# Pairing a minibinder with a strand of a PilZ domain protein

The starting design, a 94-residue minibinder, sat alongside an exposed strand of its target, a PilZ domain-containing protein from Spirochaetia.

Target sequence: MSQEQRKHPRFPFKRTLTIFAESPQLRKTIEYDATGINLSRGGILLESRADFAEGTRCTLTFHDSQEEKVTRTGLIRRVEAAPGMQPSEAMLLYGIEFDETMSEDALKTMVGAPG

Starting binder: MAILVKLGDNYVLDVIEDKDKDTARATNVPLTKKQAEKFKKNAEKLQKSDGEADFTMKIGEYTITLRSEGKDKSATLKKGDKVIKVKGFMVANN

This is the structural model for those sequences.
């Protein structure tokens, strides 16, 4: 199996969540709403109306399938325009690499596996 | 603080409510270009005012009111029964 392709599979993760990061404008940590797109053991792709720069450190807060609060820290690796269905949506896509890789069991709990 | 921000080719009004000395909570309201231009014009006018004045506009289901009372600037965001009042408003540079 290829090293790069099988490193961490991605799973749909369409849940609301909160991202904390420094605002370059306000010099304060700002809590923004975001919506997940997909999740892997190594990171998350999400969309938000926040204006964070690539390289910004962040904290993500979301709930797993058992409604338990989960907090993870990471680094914003990519910032891209959202390929939204409506051109007027003001959204950016954020590729975030977790500081620590999620365990297989934690991932299963997050994505709400039927077991 | 209520801040008009350009997000890529689009515009968002960030209504930022302080939670404590180090953190705040943002509510993001998307605007059309015309709405952003209207907000900018009136926000700049009110920032230069030393008197009592306000400006209100609707943005979808939201209503934003900017108020100037001398040097005190504030903004109120309403959606139905939900009301968020913050100190200050501005237009972010590019």
């Amino acid at each position: 199996m290829s090293q790069e392709q099988r490193k961490h599979p991605r799973f749909p993760f369409k849940r609301t969540l909160t991202i904390f990061a420094e605002s370059p404008q306000l010099r304060k940590t700002i809590e923004y709403d975001a919506t997940g797109i997909n999740l892997s053991r190594g990171g998350i792709l999400l969309e938000s109306r926040a204006d964070f720069a690539e390289g910004t450190r962040c904290t993500l807060t979301f709930h797993d399938s058992q409604e338990e609060k989960v907090t993870r820290t990471g680094l914003i690796r990519r910032v891209e325009a959202a390929p939204g269905m409506q051109p007027s949506e003001a959204m950016l896509l954020y590729g975030i690499e977790f500081d620590e890789t999620m365990s297989e069991d934690a991932l299963k709990t997050m994505v709400g596996a039927p077991g | 603080m209520a801040i008009l921000v350009k997000l890529g080719d689009n515009y968002v009004l960030d209504v930022i409510e302080d939670k404590d000395k180090d953190t705040a909570r943002a509510t993001n309201v998307p605007l059309t270009k015309k709405q952003a231009e209207k907000f900018k014009k009136n926000a700049e006018k009110l920032q230069k005012s030393d008197g009592e004045a306000d400006f209100t506009m609707k943005i979808g289901e939201y209503t934003i009111t900017l108020r100037s009372e001398g040097k005190d600037k504030s903004a109120t965001l309403k959606k139905g029964d939900k009301v968020i009042k913050v100190k200050g408003f501005m237009v972010a540079n590019n």

All structures, and all gains and losses described here, were computed rather than measured.

The binder's Asp22, Ala24 and Ala26 paired their backbone with target Thr29 and Glu31. Its Asp18 formed a salt bridge with target Lys28, and its Lys19 and Arg25 engaged the target's acidic side chains. On one flank, binder Ile3 and Ile16 rested on target Leu26; on the other, binder Leu7, Val12, Asn28 and Pro30 gathered around target Arg49. Each round of swaps was built on and compared with the current lead, initially this design.

## The paired strands and their flanks

Round 1 changed Ile16 to Phe, Lys21 to Val and Ala26 to Gln, and was predicted to destabilize the complex severely. No reliable binding arrangement emerged. Ala26, in the third strand, had lain against target Tyr32, where glutamine may have been too large, but the three swaps could not be separated.

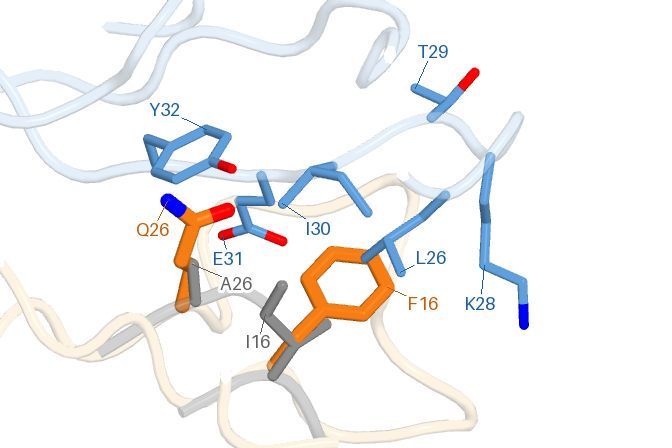
Ala26 to Gln and Ile16 to Phe, overlaid on the earlier pose near target Leu26, Ile30 and Tyr32, with old side chains gray, new ones orange and target residues blue. The close-ups each come from a single predicted structure, whose polar contacts are dashed; the description keeps to bonds found in a majority of the models.

With Ile16 to Glu, Lys19 to Arg and Ala24 to His in round 2, the modelled interaction got much weaker. The binder's placement became uncertain. Arginine kept the charge that had attracted target Glu31, but glutamate was probably a poor partner for the hydrophobic target Leu26, and histidine added bulk to the paired strand.

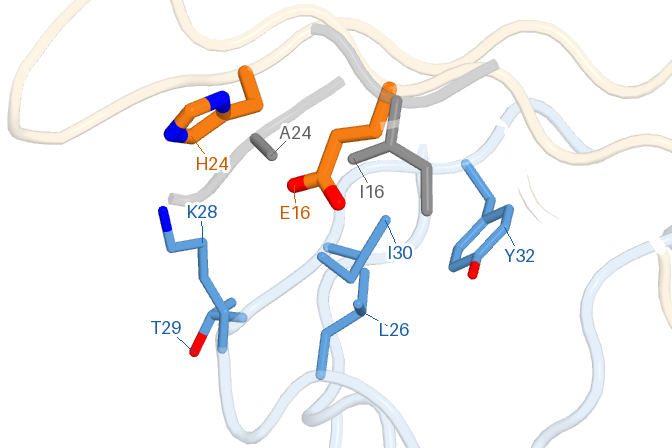
Ala24 to His and Ile16 to Glu, superimposed on the earlier pose beside target Leu26, Lys28 and Ile30.

Round 3, Asp14 to Asn with Asp22 to Gly, was predicted to bind far worse, and its docking was unresolved. Asp14, in the second strand, had made no lasting target contact. Asp22 had bonded to target Thr29 through its backbone, which glycine could also do, although perhaps from a looser loop.

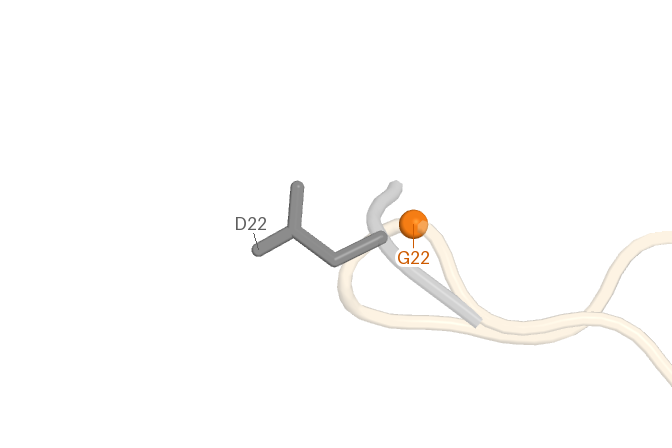
Asp22 to Gly, with no target residue near enough to draw.

Ala26 to Ser and Asn28 to His, in round 4, were predicted to impair binding greatly. No dependable interface remained to inspect. These third-strand swaps put a hydroxyl where a methyl had met target Tyr32, and a rigid ring against target Arg49; either may have fitted poorly.

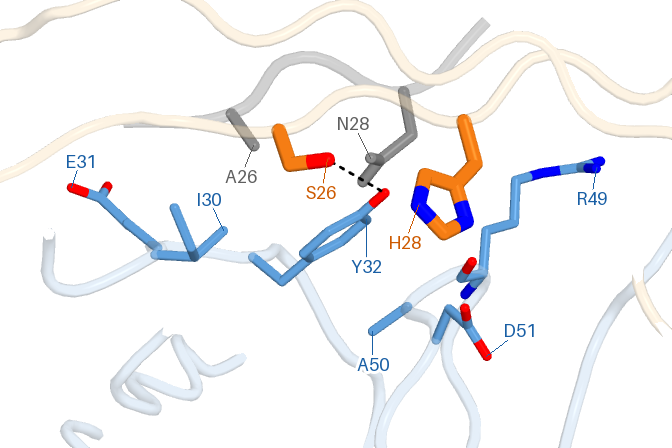
Asn28 to His and Ala26 to Ser near target Tyr32 and Arg49.

Round 5 combined Val5 to Ala, Asn10 to Asp and Asp22 to Gly, giving what was expected to be a much weaker binder. Its position was again unsettled. Val5 had lacked a stable contact, while Asn10 had leaned on target Ala90, next to Glu89, which might repel an aspartate. The recurring glycine was also suspect.

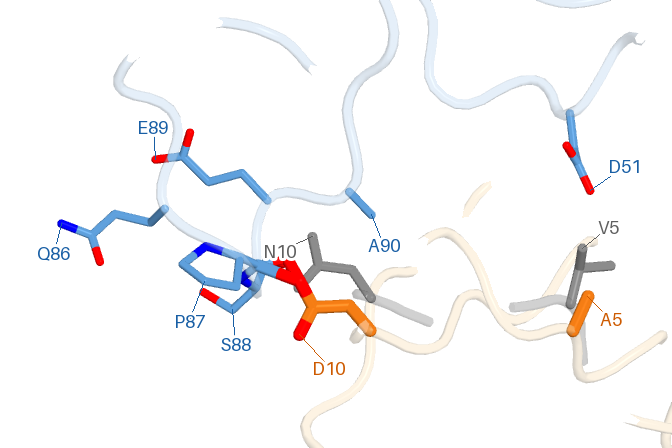
Asn10 to Asp and Val5 to Ala, with target Asp51, Glu89 and Ala90.

In round 6, Ala24 to Gly and Asn28 to Glu were predicted to destabilize the complex sharply. Glutamate might have complemented target Arg49, but no trustworthy model showed this. Glycine favors strands poorly and may have loosened the pairing with target Thr29 and Glu31.

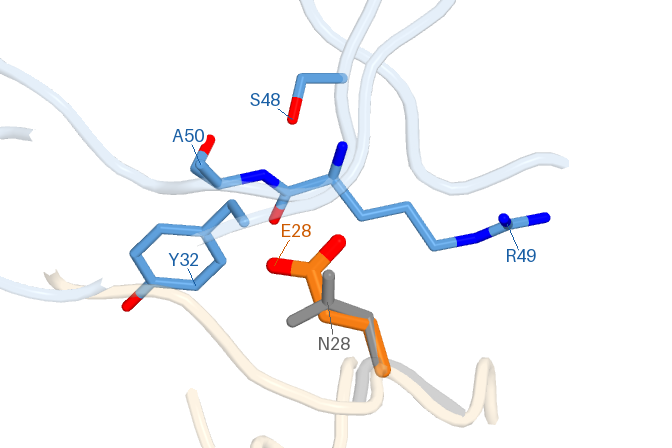
Asn28 to Glu, laid over the earlier pose beside target Tyr32 and Arg49.

## The periphery and the charged contacts

Round 7 introduced Ile16 to Tyr, Lys21 to Pro and Ile64 to Leu, and was predicted to bind worse. The binder could not be placed with confidence. Tyrosine brought a hydroxyl toward target Leu26, and proline constrained a loop that had grazed target Lys28. Ile64, in the fifth strand, had held no persistent contact.

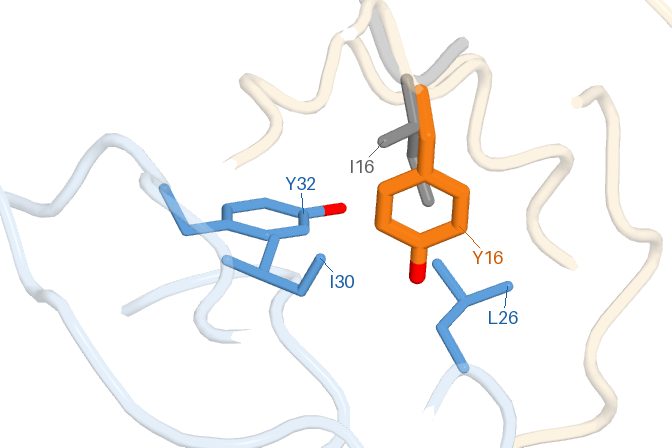
Ile16 to Tyr near target Leu26, Ile30 and Tyr32.

Round 8 paired Ile64 to Leu with Met90 to Arg, and the modelled interaction got stronger. Neither original residue had engaged the target steadily. Leu64 still did not, and Arg90, in the eighth strand, only brushed target Gln25, so the contacts explained little. Both swaps entered the current lead.

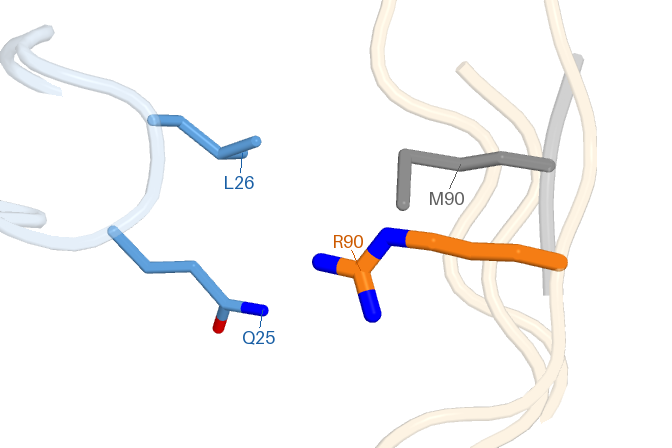
Met90 to Arg beside target Gln25 and Leu26.

Pro30 to Asp and Arg90 to Ile made round 9, which was predicted to impair binding heavily and yielded no credible docking. Pro30's nonpolar ring had rested against target Arg49, and aspartate may have been a poor substitute despite its complementary charge. Isoleucine also removed the arginine that had reached target Gln25.

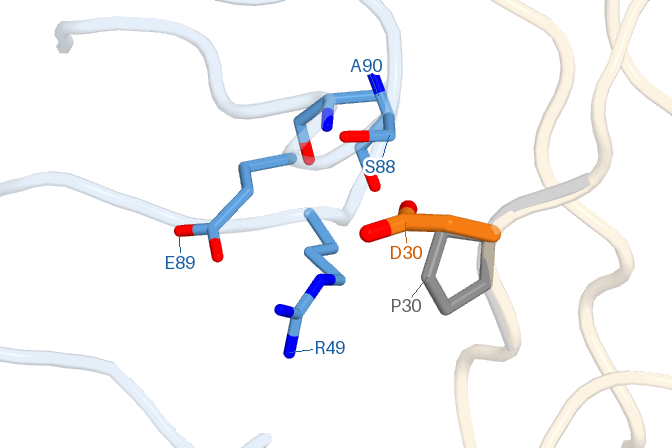
Pro30 to Asp, overlaid on the earlier pose near target Arg49, Glu89 and Ala90.

Round 10, Ile16 to Tyr with Ala26 to Asp, was expected to be a far weaker binder. Its orientation was uncertain. Both swaps added polar groups where hydrocarbon had met target Leu26 and Tyr32, and aspartate may also have disturbed the backbone pairing with target Glu31.

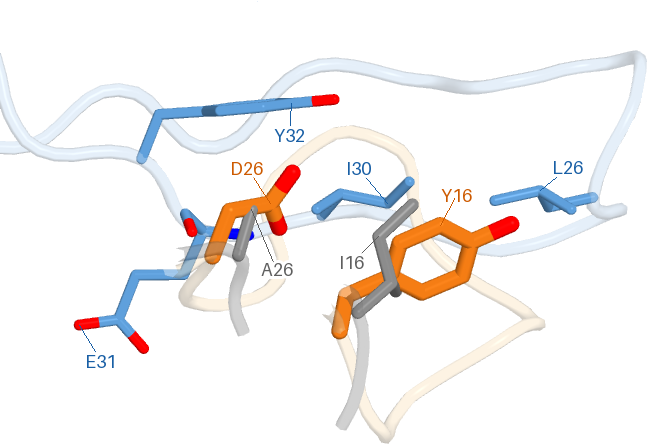
Ala26 to Asp and Ile16 to Tyr, set on the earlier pose with target Leu26, Glu31 and Tyr32.

After Gly8 to Ile and Arg25 to Gln in round 11, the modelled interaction got far weaker, with no convincing bound arrangement. Neutral glutamine could not reproduce Arg25's salt bridges to target Glu31 and Asp33. Gly8 had no regular target contact, but a branched residue may have strained its loop.

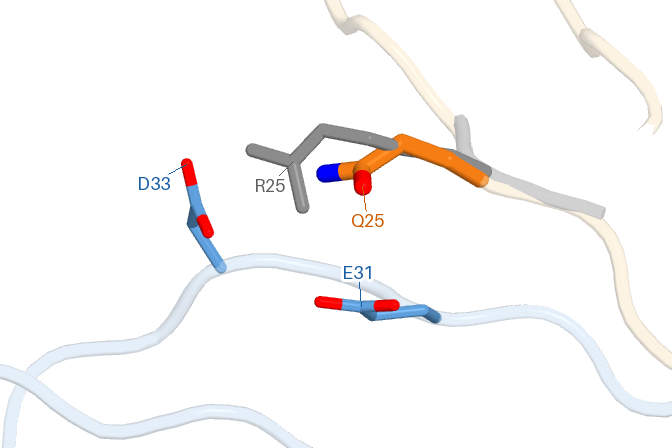
Arg25 to Gln with target Glu31 and Asp33.

Round 12 changed Lys6 to Trp and Ala26 to Glu, and was predicted to destabilize the complex greatly. The docking was unreliable. Lys6, in the first strand, had only skimmed target Asp51. Every replacement for Ala26 had now accompanied a large loss, suggesting a preference for a small nonpolar group beside target Tyr32, although none was tested alone.

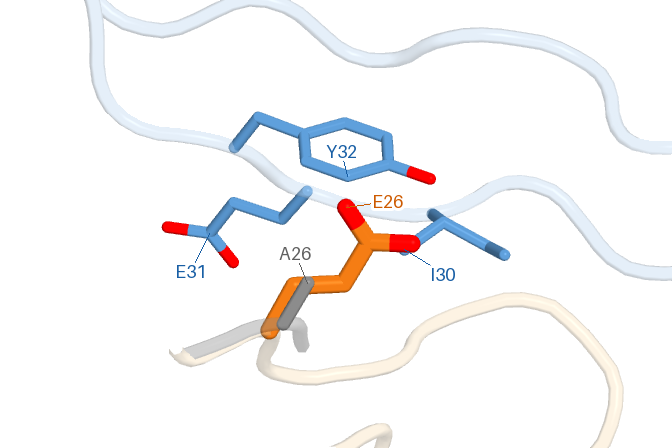
Ala26 to Glu, superimposed on the earlier pose near target Ile30, Glu31 and Tyr32.

## The surfaces around target Leu26 and Arg49

Ile3 to Val, Val5 to Asn and Asp22 to Gln, in round 13, were predicted to impair binding. Gln22 preserved the backbone bond to target Thr29. In the first strand, position 3 had no steady contact in either the current lead or the variant, position 5 lost a faint touch on target Asp51, and Leu7 left target Ala90. These small changes offered no clear explanation.

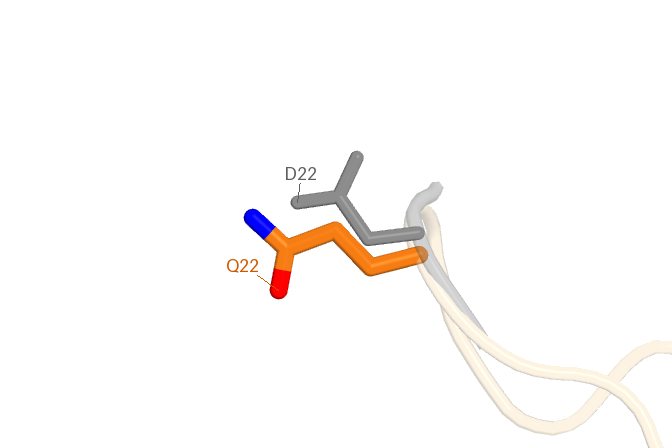
Asp22 to Gln, with no target residue within drawing distance.

Round 14 brought Ile16 to Phe, Asn28 to Gln and Gln35 to Asn, and was predicted to improve binding greatly. Phe16 kept the contact with target Leu26 and also reached target Ile30, covering more hydrophobic surface. Gln28 still lay against target Arg49 but added a hydrogen bond to its backbone, plausibly through its longer reach. Position 35, in the first helix, made no stable contact before or after, and Leu7 lost target Ala90 here too.

All three swaps joined the current lead, though none could be credited individually. Phe16 had also appeared in round 1, which suggested that its companions caused that loss.

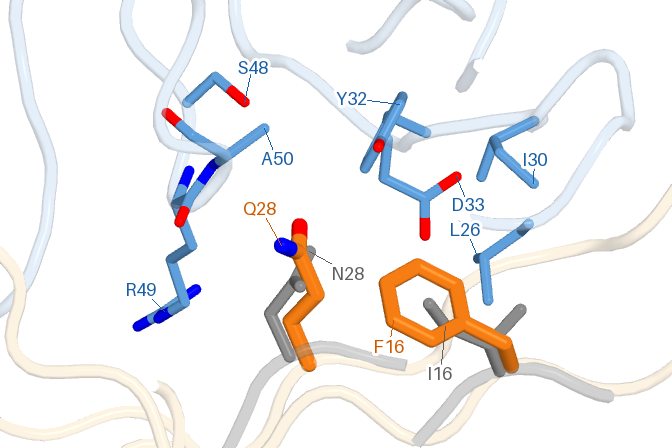
Asn28 to Gln and Ile16 to Phe, with target Leu26, Ile30 and Arg49.

Round 15, comprising Leu7 to Phe, Phe16 to Trp and Arg90 to Met, was predicted to bind much worse. Trp16 retained target Leu26 and Ile30, but Phe7 kept only target Leu92, giving up Arg49 and Asp51. Gln28 gained contact with target Ala50 while losing its backbone hydrogen bond, and Met90 no longer reached target Gln25. The ring at position 7 may have disrupted the fit around target Arg49.

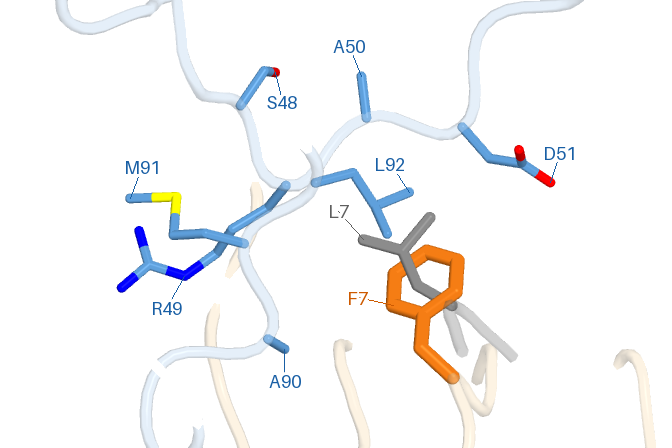
Leu7 to Phe among target Arg49, Asp51 and Leu92.

With Asp18 to Thr and Ala24 to Asp in round 16, the modelled interaction got much weaker. Thr18 lost the salt bridge to target Lys28. Asp24 took it over, touched target Ile30 and kept the strand pairing, while binder Lys19 gained a salt bridge to target Glu31. However, binder Asp20 and Lys21 lost their backbone hydrogen bonds to target Lys28, so moving the charge may have unsettled that end of the interface.

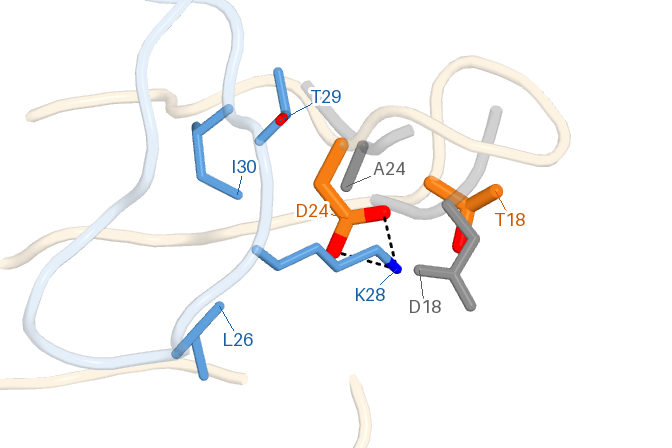
Ala24 to Asp and Asp18 to Thr near target Lys28, Thr29 and Ile30.

## What the target favored

The best design came from round 14 and carried Ile16 to Phe, Asn28 to Gln, Gln35 to Asn, Ile64 to Leu and Met90 to Arg. With a confidently modelled interface, it was expected to be a far stronger binder than the start.

Final binder: MAILVKLGDNYVLDVFEDKDKDTARATQVPLTKKNAEKFKKNAEKLQKSDGEADFTMKIGEYTLTLRSEGKDKSATLKKGDKVIKVKGFRVANN

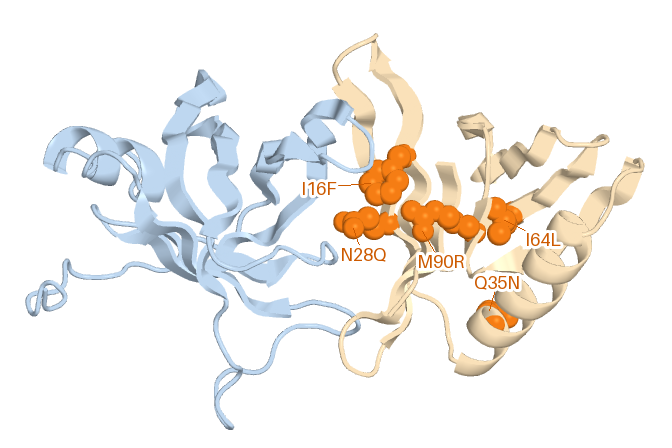
The whole final complex, with the target pale blue, the binder pale orange and side chains that differ from the start as orange spheres.

The predictions favored backbone pairing with target Thr29 and Glu31 through binder Asp22, Ala24 and Ala26, with both alanines retained. Beside that pairing, they favored an acid at binder position 18 for target Lys28 and arginine at 25 for target Glu31 and Asp33. The flanks were best served by phenylalanine at 16 over target Leu26 and Ile30, and by glutamine at 28 reaching the backbone of target Arg49, supported by binder Leu7, Val12 and Pro30.

Since swaps always came in groups, the warnings remained inferences. The predictions argued against glycine at binder positions 22 or 24, larger or polar replacements for the paired alanines, polar groups at 16, an aromatic ring at 7, and removing the charge at 18 or 25.